Side-chain replacements in a nanobody against a DUF732 domain-containing protein

The target was a DUF732 domain-containing protein from Streptosporangiales: MLGATACGSEGGTSASSARPSKSSSAQAPKREAPIETGIPPSPGARARAAYLAALQAIDPEIVHGKPDKAIDRGRNQCTSVKSRPGDRAYLLKTTNIRFTAPGHSQGFGAAKAQRILKAVRAYICPTY

The starting nanobody, numbered sequentially along its chain, was: QVQLQESGGGLEQPGGSLRLSCATSGVISSILAVGWYRQAPGKQRELVATFDIAGNTNYADFVEGRFTISRDNAKNTVYLQMNGLRPEDTAVYYCHAATDSGGSDEPLHYWGQGTQVTVSS

Predicted structure:
């Protein structure tokens, strides 16, 4: 929310004086940059395979035959990891909300959500 | 706690359109996700479309671009615009909210009463 009332030092306009000089080398091949909303790019083939295998080991219904959706759910969960990386209860709740399946409209429960979140952090957004 | 009130269901022809509304009230700041599910007779309740607090949307594959979730924050209302309706879209459509329960590791879930959508062949 732009212009949503700076309130003190916390909600004030950020003084991020973004004067970082960008010396991106034009020789580097094209790189998929992170999306500005905190959604990371799709993982490479090895990370993708490891992620899907981890989810399968937790409960096969998590992927339920839709691996691209499972990747997208993980990428979306990374936005919560970026915004509150140390807030375990929040991250478990948001994981449980995002990872649903037929017959699991309320998620898989906190215990499985913890294991799902670990896989997301390991393979989808390891640098967050 | 959160209250959800659905409206906008009804009978429609194949190819027709309906707009469902879900008015939200109560502790709205606790909502982490809000959206629409449906349940046809003899089937499990299934996701149709959701928003989360970061504004990410998720659509079920069967939507195929025909439905659009939107919201009006001034009215605390979430909408589902349903175009290109098919007989297989016949179901009870439920508004759903998942909320932050404070220090708990589990969200709280709230469901509306459901609104019937019927698409006759």
């Amino acid at each position: 929310m732009l212009g949503a009332t700076a309130c003190g030092s916390e909600g004030g306009t950020s003084a991020s004086s973004a004067r970082p000089s960008k010396s991106s080398s034009a020789q580097a091949p094209k790189r998929e940059a992170p999306i500005e909303t905190g959604i990371p790019p799709s993982p490479g083939a090895r990370a993708r395979a490891a992620y899907l295998a981890a989810l399968q080991a937790i409960d096969p219904e998590i992927v339920h035959g839709k691996p691209d959706k499972a990747i997208d759910r993980g990428r979306n969960q990374c936005t919560s990891v970026k915004s509150r990386p140390g807030d375990r209860a929040y991250l478990l709740k948001t994981t449980n909300i995002r990872f649903t399946a037929p017959g699991h409209s309320q998620g898989f429960g906190a215990a499985k959500a913890q294991r799902i979140l670990k896989a997301v952090r390991a393979y989808i957004c390891p640098t967050y | 706690q959160v209250q959800l009130q659905e409206s906008g269901g009804g009978l429609e022809q194949p190819g027709g359109s309906l707009r469902l509304s879900c008015a939200t009230s109560g502790v709205i700041s606790s909502i982490l996700a809000v959206g629409w599910y449906r349940q046809a007779p003899g089937k499990q309740r299934e996701l149709v479309a959701t928003f989360d607090i970061a504004g990410n949307t998720n659509y079920a594959d069967f939507v195929e671009g025909r439905f659009t979730i939107s919201r009006d924050n001034a009215k605390n209302t979430v909408y589902l615009q349903m175009n290109g309706l098919r007989p297989e879209d016949t179901a009870v459509y439920y508004c759903h909210a998942a909320t932050d329960s404070g220090g708990s590791d589990e969200p709280l879930h709230y469901w509306g009463q459901g609104t019937q959508v019927t698409v006759s062949s």

All structures and binding changes described here came from computational prediction, not from experiment.

1. The first mutant combined Gly55→Gln in the nanobody's CDR2 with Pro107→Phe in CDR3, and was predicted to bind far more weakly than the starting design. Gly55 had made no steady contact, whereas Pro107 had rested against the target's helical residues Lys93 and Ile97. The mutant could not be placed reliably on the target, so the starting design remained the parent sequence.

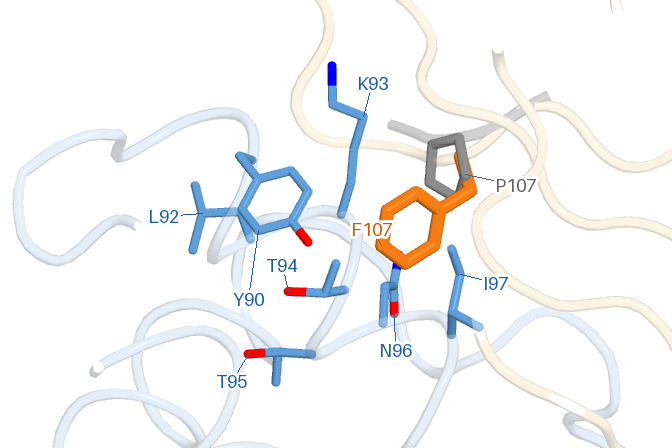
Pro107→Phe overlaid on the parent's pose near target Lys93 and Ile97, with the old side chain gray, the new one orange and target residues blue. The close-ups each come from a single predicted structure, whose polar contacts are dashed; the text follows the consensus of the predictions, so the two can differ.

2. Asp52→Phe and Thr57→Asp, both in CDR2, were computed to be favorable. Position 52 traded a salt bridge with target Arg98 for packing against Ile97 and Arg98, whose hydrocarbon portions can suit an aromatic ring. Neither residue at 57 made steady contact. Nearby, the nanobody's Ala54 and Asn56 gained backbone hydrogen bonds to target Arg98 and Asn76, respectively. Both replacements entered the parent sequence.

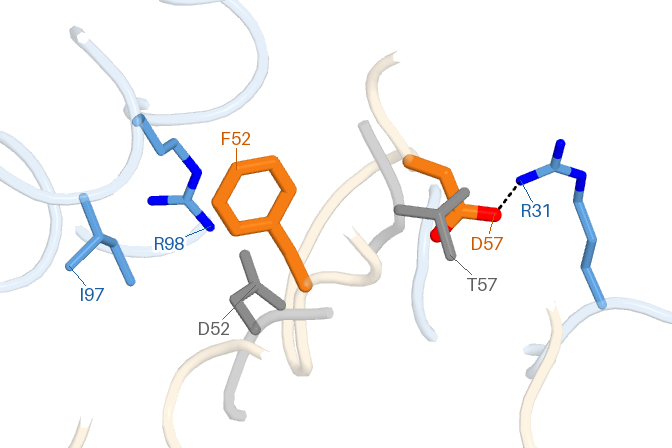
Asp52→Phe and Thr57→Asp, shown with target Arg31, Ile97 and Arg98.

3. Together, Ala54→Asp, Asn56→Phe and Pro107→Phe were expected to reduce affinity sharply. The two CDR2 positions had supplied the new backbone hydrogen bonds, and no dependable binding mode emerged to show their fate. Pro107→Phe had now appeared in two rejected mutants, suggesting that a compact, rigid proline suited its place beside target Lys93.

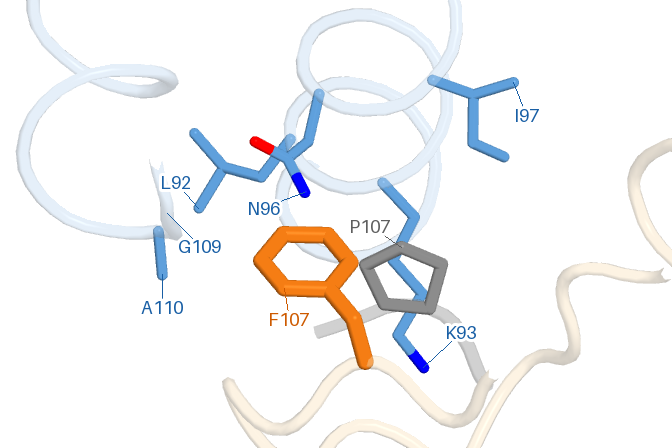
Pro107→Phe beside target Lys93, Asn96 and Ile97.

4. A mutant carrying Leu32→Tyr in CDR1, Asp57→Asn in CDR2 and Ser104→Thr in CDR3 was far inferior by the score. Leu32 had nestled against target Tyr90, Thr94 and Ile97, Ser104 had made a backbone hydrogen bond to target Lys93, and Asp57 had lacked a steady partner. Tyrosine may have been too bulky for the leucine's site, but the mutant's placement was too uncertain to tell.

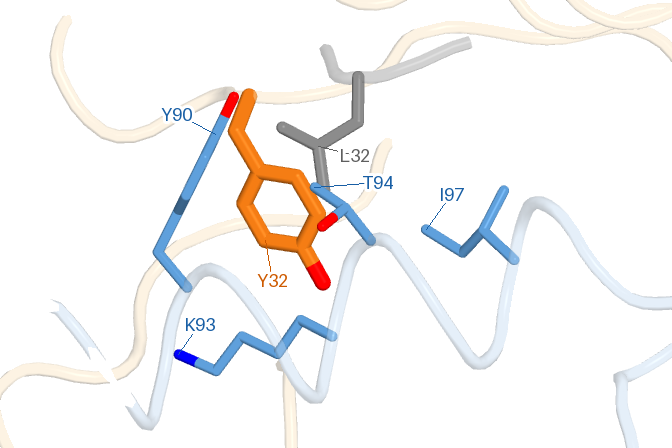
Leu32→Tyr among target Tyr90, Lys93, Thr94 and Ile97.

5. With Ala54→Asp and Gly55→Gln in CDR2, the nanobody was predicted to bind more weakly. Glycine had only grazed the target, and glutamine reached a hydrogen bond with target Thr79. However, Asp54 merely brushed target Tyr90 and Arg98, without alanine's backbone hydrogen bond. The nanobody also shifted, losing the bond from its Asn56 to Asn76 and the packing of its Leu32 on Thr94. These losses apparently outweighed the gain, and the parent sequence was kept.

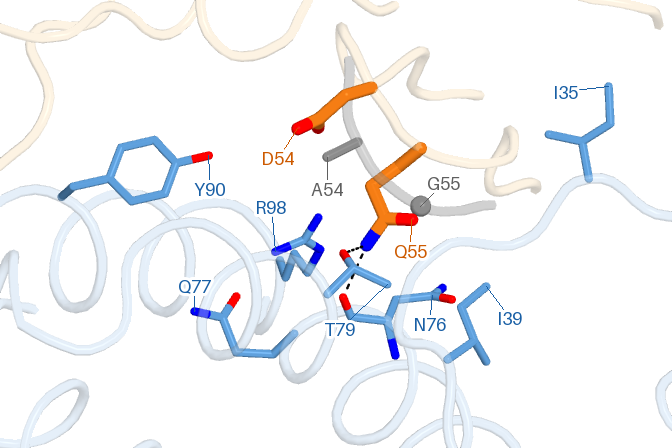
Ala54→Asp and Gly55→Gln near target Asn76, Thr79, Tyr90 and Arg98.

6. Leu32→Phe and Ala33→Tyr in CDR1, along with Pro107→Lys in CDR3, were expected to hurt greatly. All three original residues had lain against target Ile97, though Ala33 only lightly. No credible complex was obtained. Two added rings could have crowded this surface, and lysine would have brought a positive charge close to target Lys93.

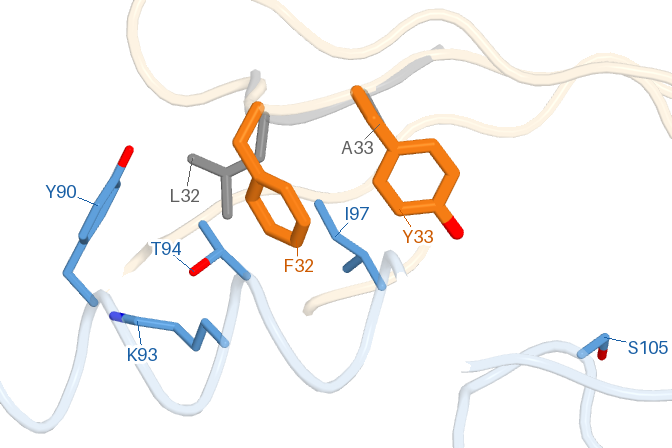
Leu32→Phe and Ala33→Tyr overlaid on the parent's pose, with target Tyr90, Thr94 and Ile97.

7. Pairing Asn56→Phe with Pro107→Phe was computed to be strongly unfavorable. Asn56 had bonded through its backbone to target Asn76, and Pro107 had packed on Lys93 and Ile97, but the mutant's contacts could not be established. Every mutant lacking Pro107 had fared badly, which cast suspicion on its removal, although that change was never made alone.

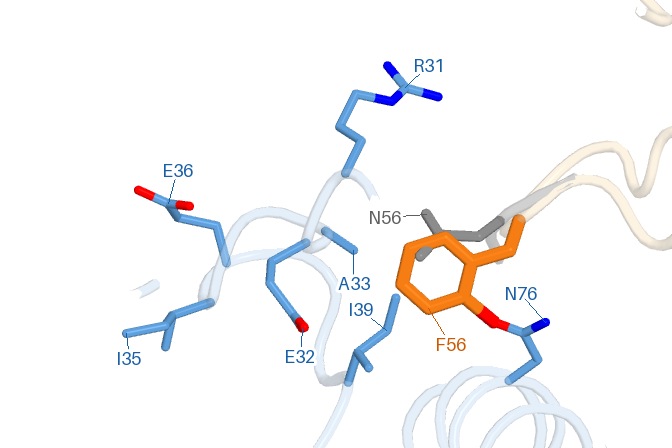
Asn56→Phe near target Ile35, Ile39 and Asn76.

8. Predicted binding became much weaker with Phe52→Asp and Ile53→Val in CDR2. The first removed the ring that had covered target Ile97 and Arg98, while the second shortened a residue with no steady contact. The model found no convincing arrangement. Since aspartate had formed a salt bridge from position 52 in the starting design, the contacts did not explain so large a drop.

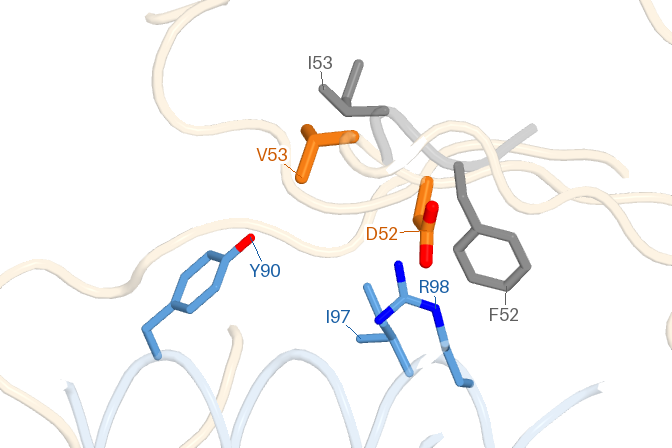
Phe52→Asp and Ile53→Val overlaid on the parent's pose, with target Tyr90, Ile97 and Arg98.

9. Asn56→Thr in CDR2 and Asp100→Gln in CDR3 were expected to reduce affinity greatly. In the parent sequence, Asn56 had bonded to target Asn76, and Asp100 had formed a salt bridge with target Lys93. Neutral glutamine could not preserve that charge pair, a plausible cost, though the mutant's position on the target was unresolved.

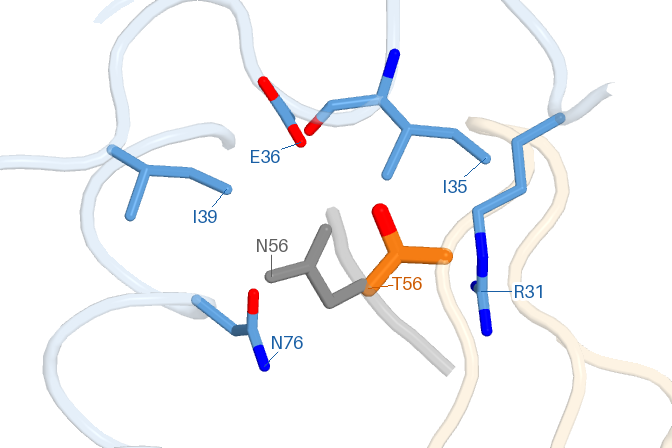
Asn56→Thr overlaid on the parent's pose near target Ile35, Ile39 and Asn76.

10. The mutant with Tyr59→Gln in CDR2 and Ala98→Tyr in CDR3 was predicted to bind much more weakly. Tyr59 had made a backbone hydrogen bond to target Lys69, which glutamine could in principle retain. The nanobody's Ala98 had sat directly against target Ile97, perhaps leaving little room for tyrosine. No trustworthy structure was available to confirm this.

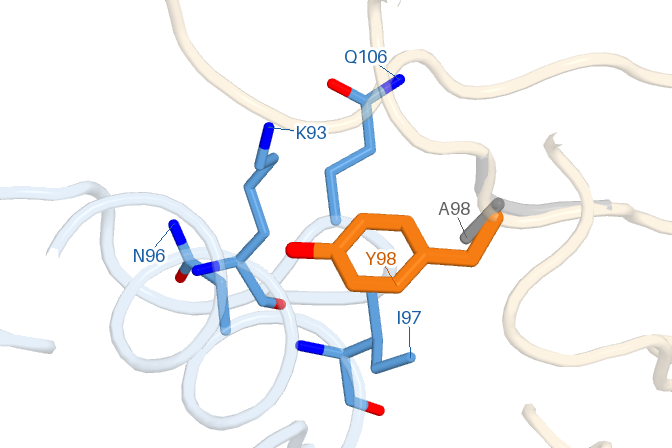
Ala98→Tyr overlaid on the parent's pose, with target Lys93, Asn96 and Ile97.

11. Leu32→Lys in CDR1 with Phe52→Leu in CDR2 was computed to be highly unfavorable. Both original side chains had packed on target Ile97, and the mutant had no well-defined binding mode. Lysine would have put a charge into a largely nonpolar contact near target Lys93, while leucine offered less surface than phenylalanine. The parent sequence was still that of mutant 2.

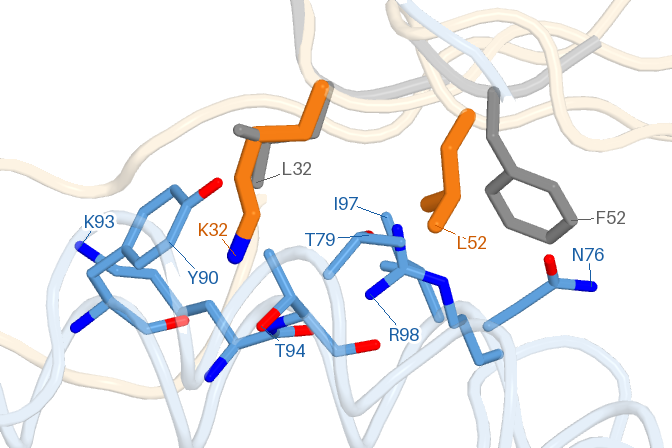
Leu32→Lys and Phe52→Leu overlaid on the parent's pose, with target Tyr90, Lys93, Ile97 and Arg98.

12. Gly55→Gln in CDR2 and Ser104→Lys in CDR3 were expected to enhance affinity. Where glycine had scarcely touched, glutamine packed on target Asn76 and hydrogen-bonded to it and to Arg98. Lys104 kept serine's backbone bond to target Lys93. As the nanobody shifted, its Ala54 met Thr79 and its Asp57 formed a salt bridge with Lys69, although its Leu32 left Tyr90 and Thr94 and its Glu106 lost a bond to Asn96. Glutamine had also appeared in mutants 1 and 5, so its value seemed to depend on the accompanying changes. This mutant became the parent sequence.

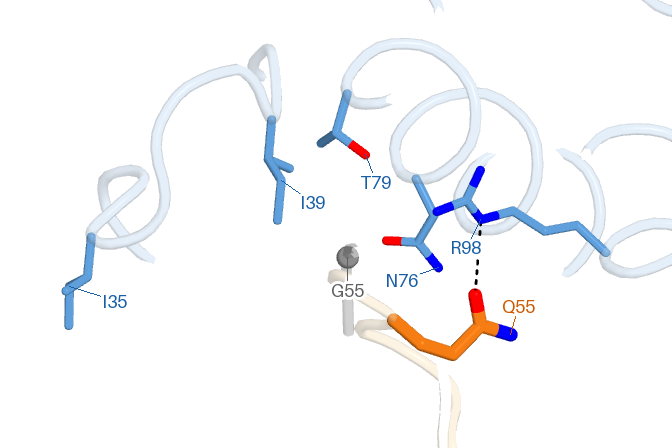
Gly55→Gln with target Asn76, Thr79 and Arg98.

13. Three CDR2 replacements, Phe52→Asp, Ala54→Asp and Asn56→Phe, gave a mutant predicted to bind more tightly. Asp52 exchanged the ring's packing for a salt bridge with target Arg98. Asp54 also paired with Arg98 and hydrogen-bonded to target Thr79 and Ser80, where alanine had only packed on Thr79. Phe56 gave up a backbone bond to Asn76 but packed on target Ile35, Ile39, Asn76 and Thr79. The nanobody moved again, improving CDR1 packing while Gln55 lost both hydrogen bonds. Each replacement had appeared in a rejected mutant, so the gain probably depended on combining them in this background. All three were carried forward.

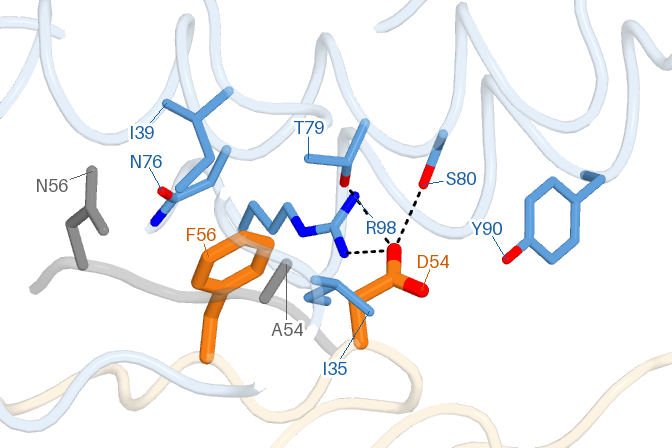
Ala54→Asp and Asn56→Phe among target Ile35, Ile39, Thr79, Ser80 and Arg98.

14. Tyr59→Pro in CDR2, with Ala98→Val and Asp100→Asn in CDR3, was expected to hurt severely. The mutant could not be positioned with confidence. Proline might have disturbed the backbone bond to target Lys69, valine might have crowded target Ile97, and asparagine lacked the charge that had paired with target Lys93.

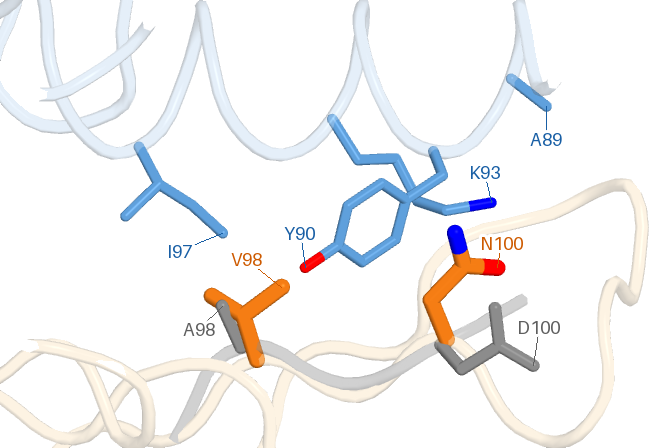
Ala98→Val and Asp100→Asn overlaid on the parent's pose, with target Tyr90, Lys93 and Ile97.

15. Combining Phe56→Trp in CDR2 with Ser101→Ala and Glu106→Leu in CDR3 proved far inferior by the score. Ser101 had hydrogen-bonded to target Lys93, and Glu106 to the backbone of target Ala110. Nonpolar side chains could make neither bond, and tryptophan may have overfilled the site beside target Ile35 and Ile39. Without a reliable complex, these possibilities could not be separated.

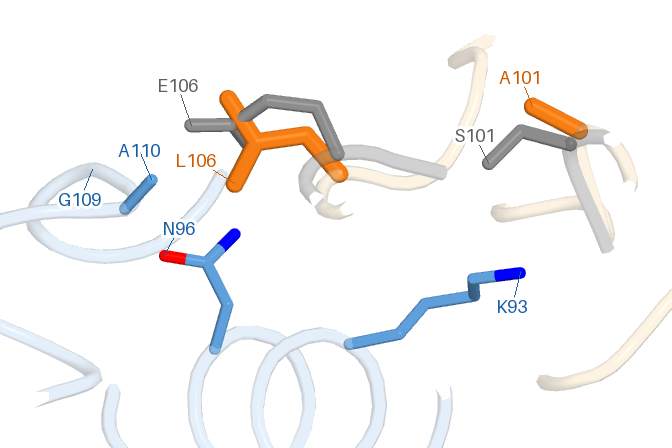
Ser101→Ala and Glu106→Leu near target Lys93, Asn96, Gly109 and Ala110.

16. Asp54→Glu in CDR2 and His109→Thr in CDR3 were computed to be roughly neutral. The longer glutamate kept the hydrogen bonds to target Thr79 and Ser80 and added one to Tyr90, but lost the Arg98 salt bridge. Threonine only skimmed target Gln106, on which histidine had packed. The nanobody's Ile53 and Asp105 gained packing on Tyr90 and Ala110, respectively. Gains and losses seemed to cancel, and the parent sequence was retained.

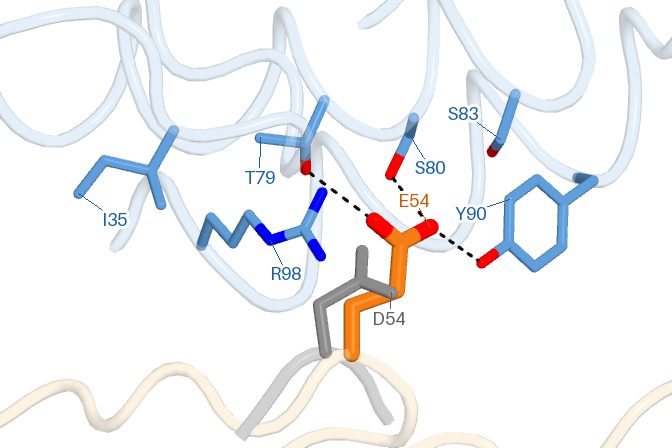
Asp54→Glu with target Thr79, Ser80, Tyr90 and Arg98.

The best design was mutant 13, predicted to bind far more tightly than the starting nanobody through a confidently modelled interface. It carried Ala54→Asp, Gly55→Gln, Asn56→Phe, Thr57→Asp and Ser104→Lys, with position 52 back at aspartate: QVQLQESGGGLEQPGGSLRLSCATSGVISSILAVGWYRQAPGKQRELVATFDIDQFDNYADFVEGRFTISRDNAKNTVYLQMNGLRPEDTAVYYCHAATDSGGKDEPLHYWGQGTQVTVSS

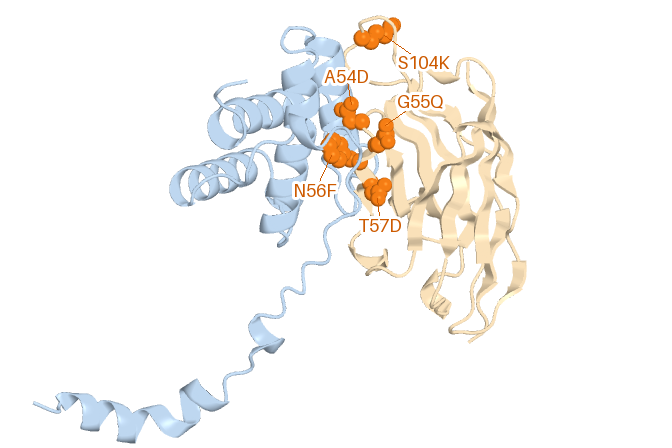
The final complex, with the target pale blue, the nanobody pale orange and side chains differing from the start as orange spheres.

The predictions favored a binder that met this target's basic residues with acidic side chains: nanobody Asp52 and Asp54 at target Arg98, Asp100 at Lys93, Asp105 at Arg88 and framework Asp61 at Lys69. They also favored Phe56 against target Ile35 and Ile39, at least alongside the two CDR2 aspartates, and modest nonpolar residues, Leu32, Ala33, Ala98 and Pro107, along the helix bearing Lys93 and Ile97. Hydrogen bonds added support, including those from nanobody Asp54 to Thr79 and Ser80, Ser101 to Lys93, Glu106 to Ala110 and framework Tyr37 to Ser105.

The predictions disfavored mutants that replaced the nanobody's Leu32 or Pro107, enlarged its Ala98, neutralized its Asp100 or removed the polar groups at 101 and 106. Those replacements always came with others, so each is a caution rather than an isolated effect. In CDR2, the same replacement appeared in both better and worse mutants, so the predictions favored choosing positions 52 to 56 as a set.